Biochemist: The target is a halobacterial output domain-containing protein from Halorussus: MRVSRTALGDDDRISTRIVTAVADAEGIPPTEVTPPLYRVVDPDALNQLFETKWAASEDGPHVSFTYCGYEVTVKGAGDIVVRAADDSDQERVV

The starting nanobody, numbered sequentially, is: QVQLVESGGGLVQPGGSLRLSCAASGFTFSDYFMYWVRQAPGKGPEWLSHMSPSGGTAKYTDSVKGRFTISRDNAKNTLYLQMNSLKPDDTAVYYCVAHDIVYPDRLYWGQGTQVTVSS

Here is the predicted structure of the unmutated complex.
Amino acid sequence: MRVSRTALGDDDRISTRIVTAVADAEGIPPTEVTPPLYRVVDPDALNQLFETKWAASEDGPHVSFTYCGYEVTVKGAGDIVVRAADDSDQERVV
Amino acid sequence: QVQLVESGGGLVQPGGSLRLSCAASGFTFSDYFMYWVRQAPGKGPEWLSHMSPSGGTAKYTDSVKGRFTISRDNAKNTLYLQMNSLKPDDTAVYYCVAHDIVYPDRLYWGQGTQVTVSS
Repeated sequence: MRVSRTALGDDDRISTRIVTAVADAEGIPPTEVTPPLYRVVDPDALNQLFETKWAASEDGPHVSFTYCGYEVTVKGAGDIVVRAADDSDQERVV
Repeated sequence: QVQLVESGGGLVQPGGSLRLSCAASGFTFSDYFMYWVRQAPGKGPEWLSHMSPSGGTAKYTDSVKGRFTISRDNAKNTLYLQMNSLKPDDTAVYYCVAHDIVYPDRLYWGQGTQVTVSS
């Protein structure tokens, strides 16, 4: 089970960090991740949500979704956890 | 509109050093992965190195690891490649490439700068 927390760490957009975390979990370059994140969630909306002042607190936003066969959770001050689904998950090519 | 302009290439002796620059405009530089790619005559492109948008992560191909250093200055919208211990096999046109992995159809190439390593 692969977990990626703040791999880019610091100041990159949440959307960039999600795609990069999935790339790391897949062991591929970020440019090769498919499908694009916008097919699953609105990247601009995610970025805006986690830029709010309340996002840094324990009461801040909590977003979960499936992307590229991983369960992606974003919470707190932009903590990102990427967990592989069961071995039965299927990669979809778009 | 979108421009990537490489500079700093030239003729250098084996063992020498060069520093390449890539000036970017027309897009939000700090949102893009940046790459150095080279193409020698009669060969396919070789993707040498990339750097994450914030500069927190850098990767290199084995042929340049330890000799080349990628860096970026997001305040100046500029990407750099420091090339040390140059070899004749490093002779190529060097390209700067920008890619937004969130909107992946946004991929841009520079015009290239020639590097020639020769006695």

Structural biologist: Every structure and binding effect here is computed; nothing is measured.

Biochemist: Describe the binding consequence of the nanobody mutant D31E, Y35T, Y103M.

Structural biologist: The nanobody's Asp31 forms a salt bridge with target Arg13, Tyr35 grazes Thr31, and Tyr103 packs against Tyr38 and hydrogen-bonds to Asp44. Steep predicted decline. No reliable complex emerges, and the swaps cannot be judged separately.

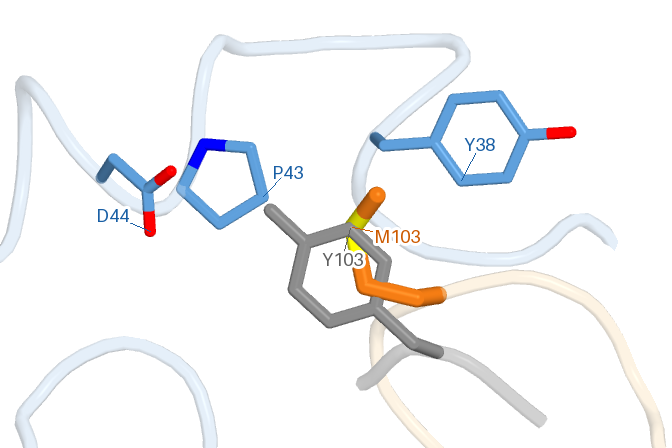
Y103M near target Tyr38, Pro43 and Asp44, with the old side chain gray, the new one orange and target residues blue. Only one of the repeated predictions is pictured each time, with dashes for its possible hydrogen bonds; the text follows the consensus of the predictions, so the two can differ.

Biochemist: Rank D31H, G56S against the parent sequence: which is predicted to bind more strongly?

Structural biologist: Asp31 pairs with target Arg13, while Gly56 has no steady partner. The mutant is predicted stronger and becomes the parent sequence. His31 still packs against Arg13, so the salt bridge seems dispensable. Ser56 brushes target Asp10 and Asp12, where a hydroxyl may suit the acidic loop.

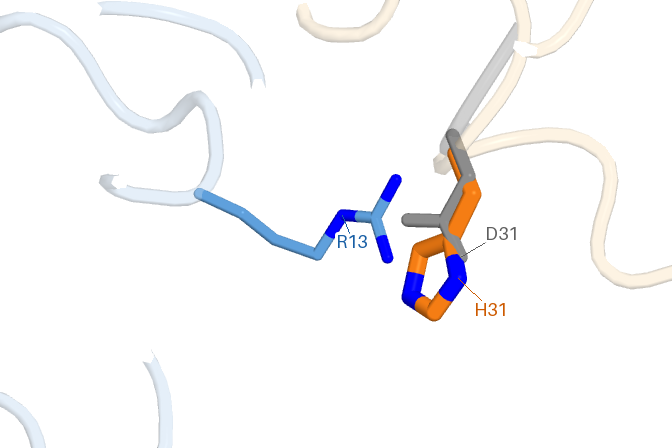
D31H beside target Arg13.

Biochemist: How does P53R, Y103N, P104I look for binding?

Structural biologist: Pro53 rests on target Asp12 and Thr16, Tyr103 on Tyr38, Pro43 and Asp44, and Pro104 on Pro36. Very poor; predicted binding collapses, with no trustworthy placement. Removing both prolines may loosen the binding loops.

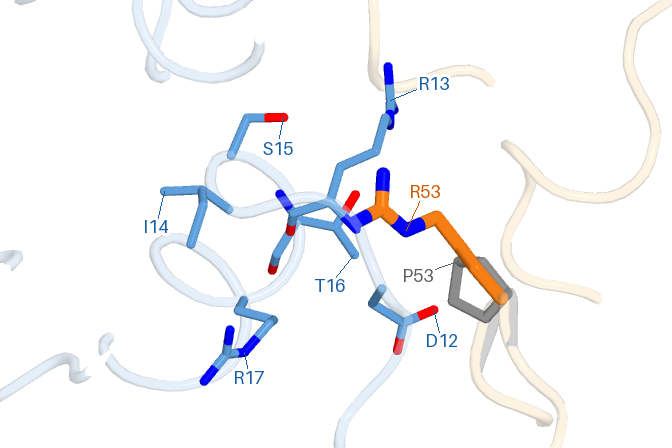
P53R overlaid on the parent's pose, near target Asp12, Thr16 and Arg17.

Biochemist: Would F33Q, V102Y hurt how the nanobody sticks?

Structural biologist: Phe33 lies against target Pro30, and Val102 against Ser15, Thr16 and Pro43. Yes, it's predicted to hurt badly, leaving the docking uncertain. Glutamine gives up a nonpolar ring, and tyrosine may be too large for valine's niche.

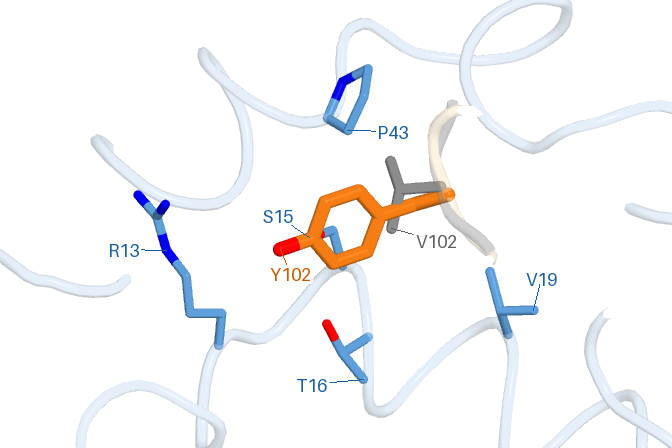
V102Y among target Ser15, Thr16, Val19 and Pro43.

Biochemist: Is Y35E, S54I, S56D an upgrade?

Structural biologist: Tyr35 packs on target Thr31, Ser54 touches Asp11 and hydrogen-bonds to Asp12, and Ser56 skims Asp10 and Asp12. No, it's a predicted downgrade. Glu35 only grazes Thr31, Ile54 keeps Asp11 but loses the hydrogen bonds, and Asp56 has no steady contact. The acidic loop probably prefers hydroxyls to hydrocarbon or more negative charge.

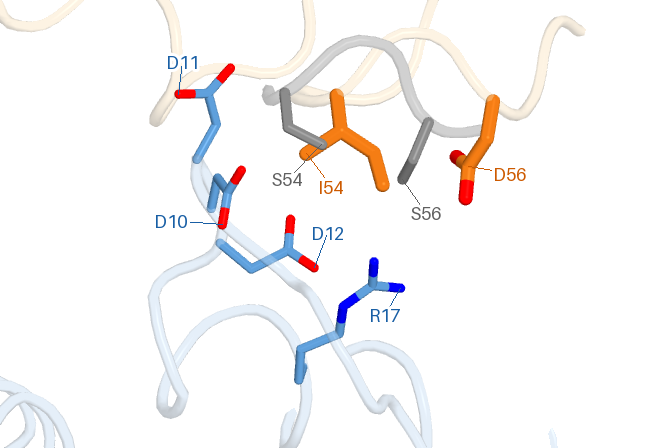
S54I and S56D near target Asp10, Asp11 and Asp12.

Biochemist: Briefly, what does Y35T, S52D do to binding?

Structural biologist: Tyr35 leans on target Thr31, and Ser52 lightly touches Asp12. A large predicted decline, without a dependable binding mode. Asp52 may repel Asp12, although Y35T has now appeared in two failing mutants.

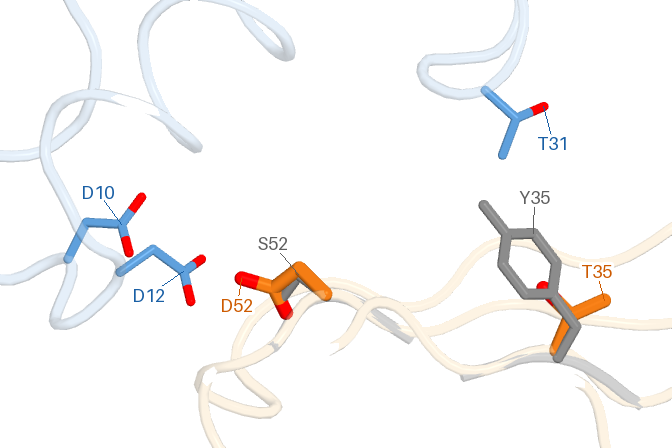
Y35T and S52D overlaid on the parent's pose, near target Asp10, Asp12 and Thr31.

Biochemist: Which ranks higher, I101Y, D105Y or the parent sequence?

Structural biologist: Ile101 nestles against target Val19, Pro30 and Thr31, while Asp105 just reaches Tyr38. The parent is predicted to bind far more strongly. The mutant finds no convincing fit, perhaps because tyrosine crowds the patch that isoleucine fills.

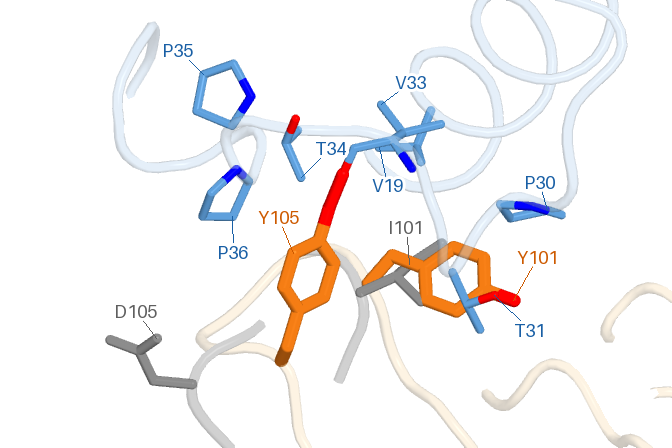
I101Y and D105Y near target Val19, Pro30, Thr31 and Pro36.

Biochemist: How does F33I, S56A look?

Structural biologist: Phe33 covers target Pro30, and Ser56 brushes Asp10 and Asp12. Very poor in the prediction, with no settled orientation. Rings stack well on proline, so hydrophobicity alone may not suffice at 33, though the serine hydroxyl goes too.

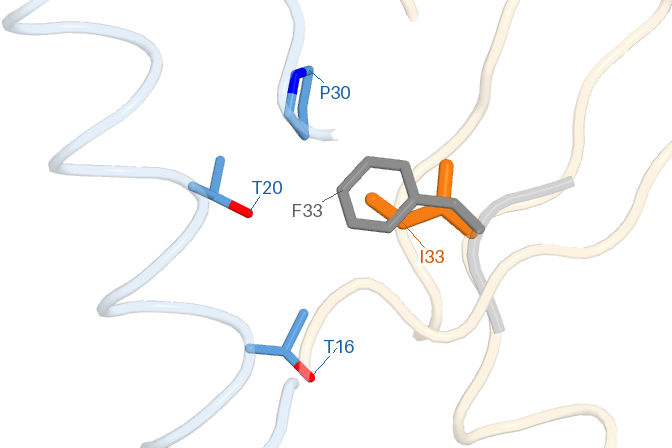
F33I near target Thr16, Thr20 and Pro30.

Biochemist: Would F33L, P53R hurt binding?

Structural biologist: Phe33 meets target Pro30, and Pro53 meets Asp12 and Thr16. Yes, it's expected to hurt severely, and no credible complex forms. Arginine might seem suited to nearby aspartates, but both mutants carrying Arg53 fare badly, as do all those losing Phe33.

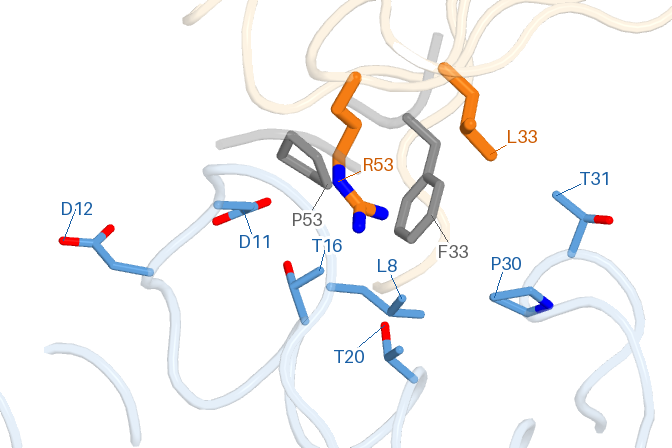
P53R and F33L near target Asp12, Thr16 and Pro30.

Biochemist: Is I101V, Y103M, P104T an upgrade over the parent sequence?

Structural biologist: Ile101 contacts target Val19, Pro30 and Thr31; Tyr103 contacts Tyr38, Pro43 and Asp44; Pro104 contacts Pro36. Yes, it's a large predicted upgrade, and the new parent sequence. Val101 keeps Val19 and Pro30, Met103 keeps only Tyr38, and Thr104 grazes Pro36.

Elsewhere, the nanobody's Asp100 loses its salt bridge to target Arg13, but Phe33 gains Thr16, Tyr35 hydrogen-bonds to the Thr31 backbone, and Ser52 bonds to Asp12. Val102 now pairs backbone to backbone with target Leu37 and Tyr38. A slimmer, more flexible CDR3 may seat better, though no single swap can take the credit.

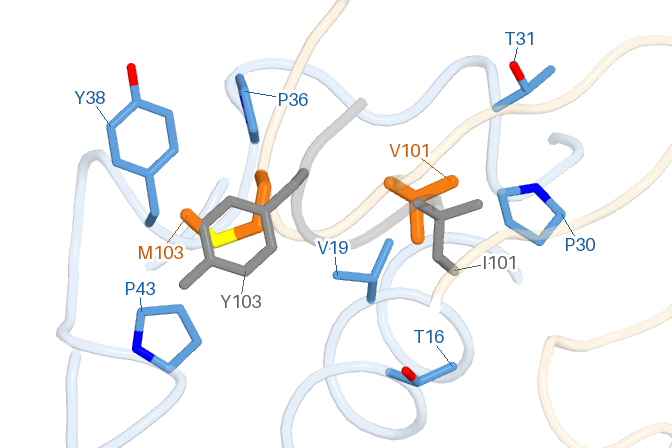
I101V and Y103M near target Val19, Pro30, Thr31 and Tyr38.

Biochemist: Sum up the effect of H31Q, S54Y, T104W.

Structural biologist: His31 packs against target Arg13, Ser54 touches Asp11 and hydrogen-bonds to Asp12, and Thr104 skims Pro36. Sharp predicted decline, with the placement unresolved. Like isoleucine, tyrosine at 54 probably cannot reproduce serine's close hydrogen bonding.

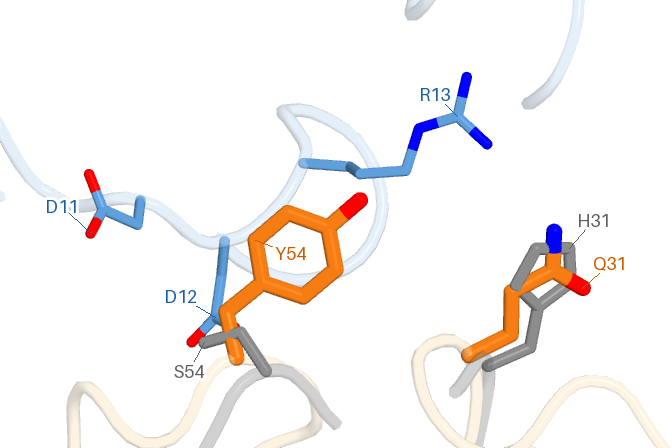
S54Y and H31Q beside target Asp11, Asp12 and Arg13.

Biochemist: Rank D105G, L107F against the parent sequence.

Structural biologist: Asp105 now rests on target Pro36, and Leu107 just reaches Thr31. The parent is predicted to be much stronger; the mutant has no reliable docking. These modest contacts don't explain so large a loss.

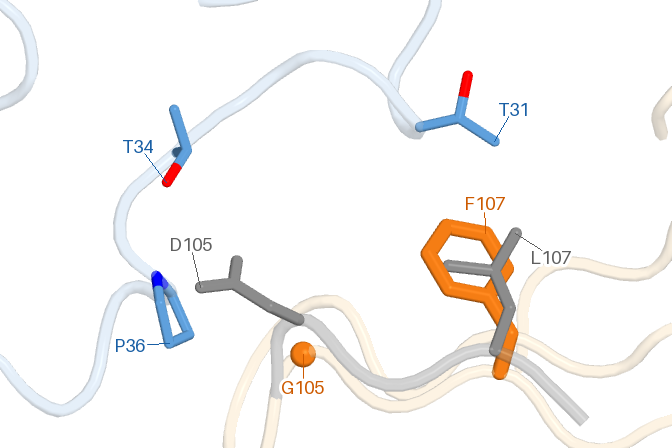
D105G and L107F near target Thr31, Thr34 and Pro36.

Biochemist: How does V102F, D105L look for binding?

Structural biologist: Val102 packs on target Ser15 and Pro43 while its backbone bonds to Leu37 and Tyr38; Asp105 touches Pro36. Very poor; modelled binding deteriorates and the complex is ill-defined. A ring at 102 could push those backbones apart.

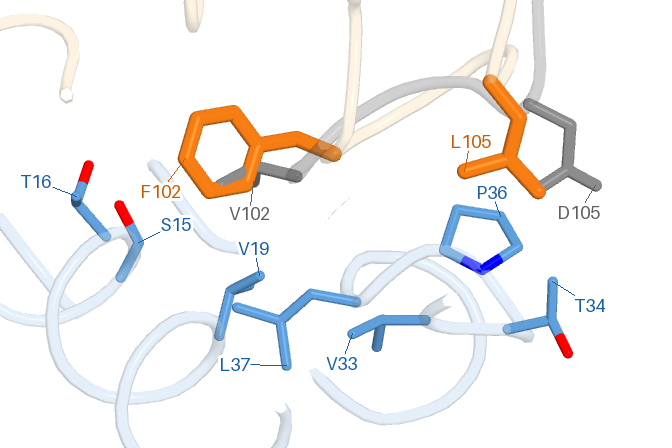
V102F and D105L near target Ser15, Pro36 and Leu37.

Biochemist: Would Y35W, S56E, V102T hurt?

Structural biologist: Tyr35 bonds to the backbone of target Thr31, Ser56 to those of Gly9 and Asp11, and Val102 sits against Ser15 and Pro43. Yes, it's predicted to hurt greatly, with no believable fit. Threonine matches valine's shape, so polarity may matter at 102, but the bulky Trp35 or acidic Glu56 could equally be responsible.

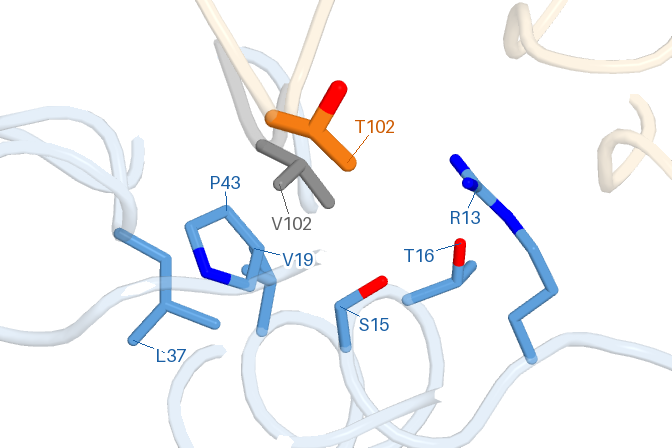
V102T overlaid on the parent's pose, near target Ser15, Leu37 and Pro43.

Biochemist: Is Y35L, L107Q an upgrade?

Structural biologist: Tyr35 packs against and hydrogen-bonds to target Thr31, which Leu107 grazes. Yes, it's a predicted upgrade and becomes the parent sequence. Leu35 keeps the packing without the bond, and Gln107 still grazes Thr31. The nanobody's Phe33 now reaches Thr31, His99 bonds to that residue's backbone, and Ser56 bonds to target Asp12. Leucine may let its neighbours settle closer, though Gln107 could contribute.

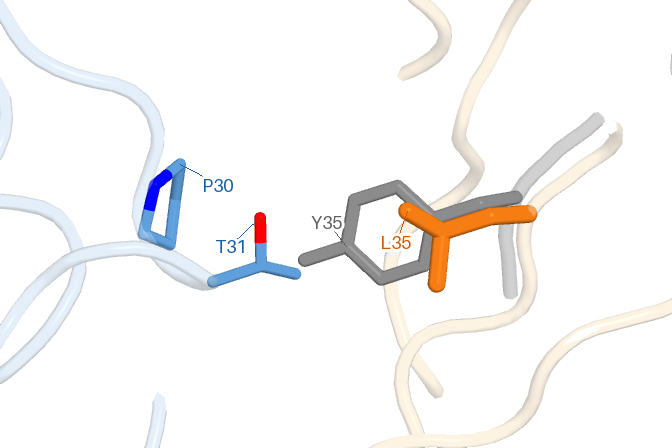
Y35L beside target Pro30 and Thr31.

Biochemist: What does S56G, V101I do to binding?

Structural biologist: Ser56 hydrogen-bonds to target Asp12, and Val101 currently touches Val19, Pro30 and Thr31. Nothing much, by prediction, so the parent sequence stays. Ile101 covers the same patch, while Gly56 loses its contact. The nanobody's Ser52 and His99 lose hydrogen bonds, but Pro53 and Val102 gain packing, which may compensate.

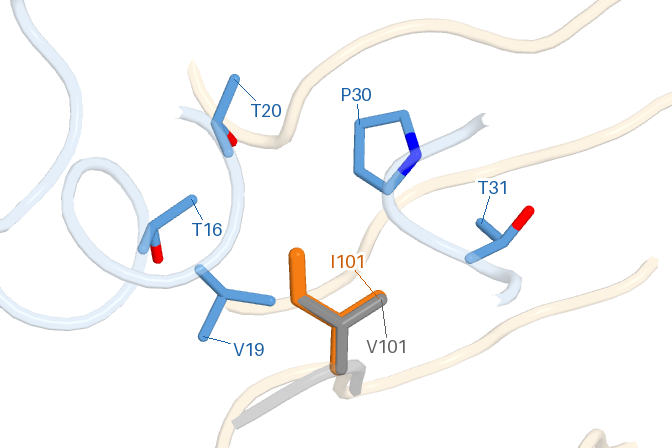
V101I near target Val19, Pro30 and Thr31.

Biochemist: Which is predicted to bind more strongly, V101W, D105I or the parent sequence?

Structural biologist: Val101 sits on target Val19, Pro30 and Thr31, and Asp105 now hydrogen-bonds to Thr34. The parent, by a wide predicted margin; the mutant cannot be placed with confidence. Tryptophan probably overfills the patch, and isoleucine's side chain cannot hydrogen-bond.

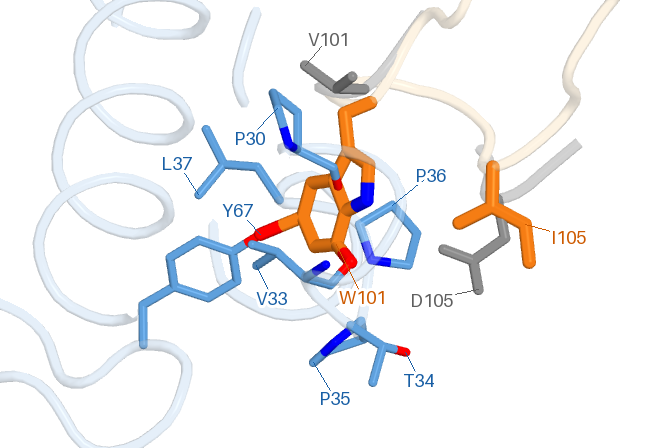
V101W and D105I near target Pro30, Thr34 and Pro36.

Biochemist: Which design is best overall?

Structural biologist: The one carrying D31H, Y35L, G56S, I101V, Y103M, P104T and L107Q. It has a confidently modelled interface and is predicted to bind far better than the start: QVQLVESGGGLVQPGGSLRLSCAASGFTFSHYFMLWVRQAPGKGPEWLSHMSPSGSTAKYTDSVKGRFTISRDNAKNTLYLQMNSLKPDDTAVYYCVAHDVVMTDRQYWGQGTQVTVSS

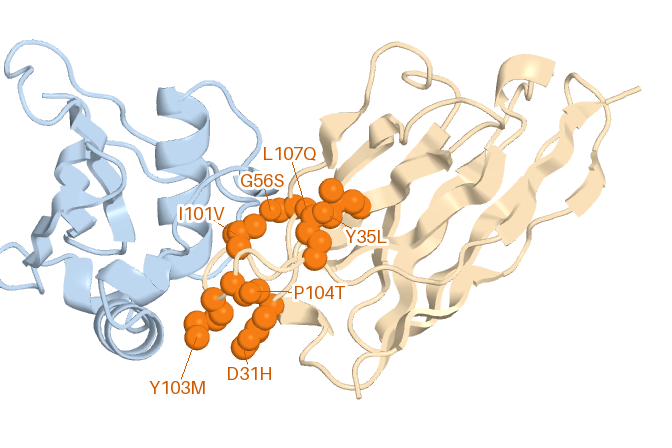
The final complex, with the target pale blue, the nanobody pale orange and the changed side chains as orange spheres.

Biochemist: What does this target want from a binder?

Structural biologist: The predictions favor compact nonpolar side chains in CDR3: valine or isoleucine at 101 against target Val19, Pro30 and Thr31, and Val102 against Ser15 and Pro43, its backbone paired with Leu37 and Tyr38. The nanobody's Phe33, Leu35 and His99 gather around target Pro30 and Thr31. Serines at 52, 54 and 56 offer hydroxyls to target Asp12, though Ser56 looks the most expendable. Around these, His31 meets target Arg13, Pro53 meets Thr16, Met103 meets Tyr38, and Asp105 bonds to Thr34.

The predictions disfavor aromatics at 101 or 102, acids at 52 or 56, bulk at 53 or 54, and replacing Phe33 or Asp105. Every mutant combines swaps, so these are patterns rather than isolated effects.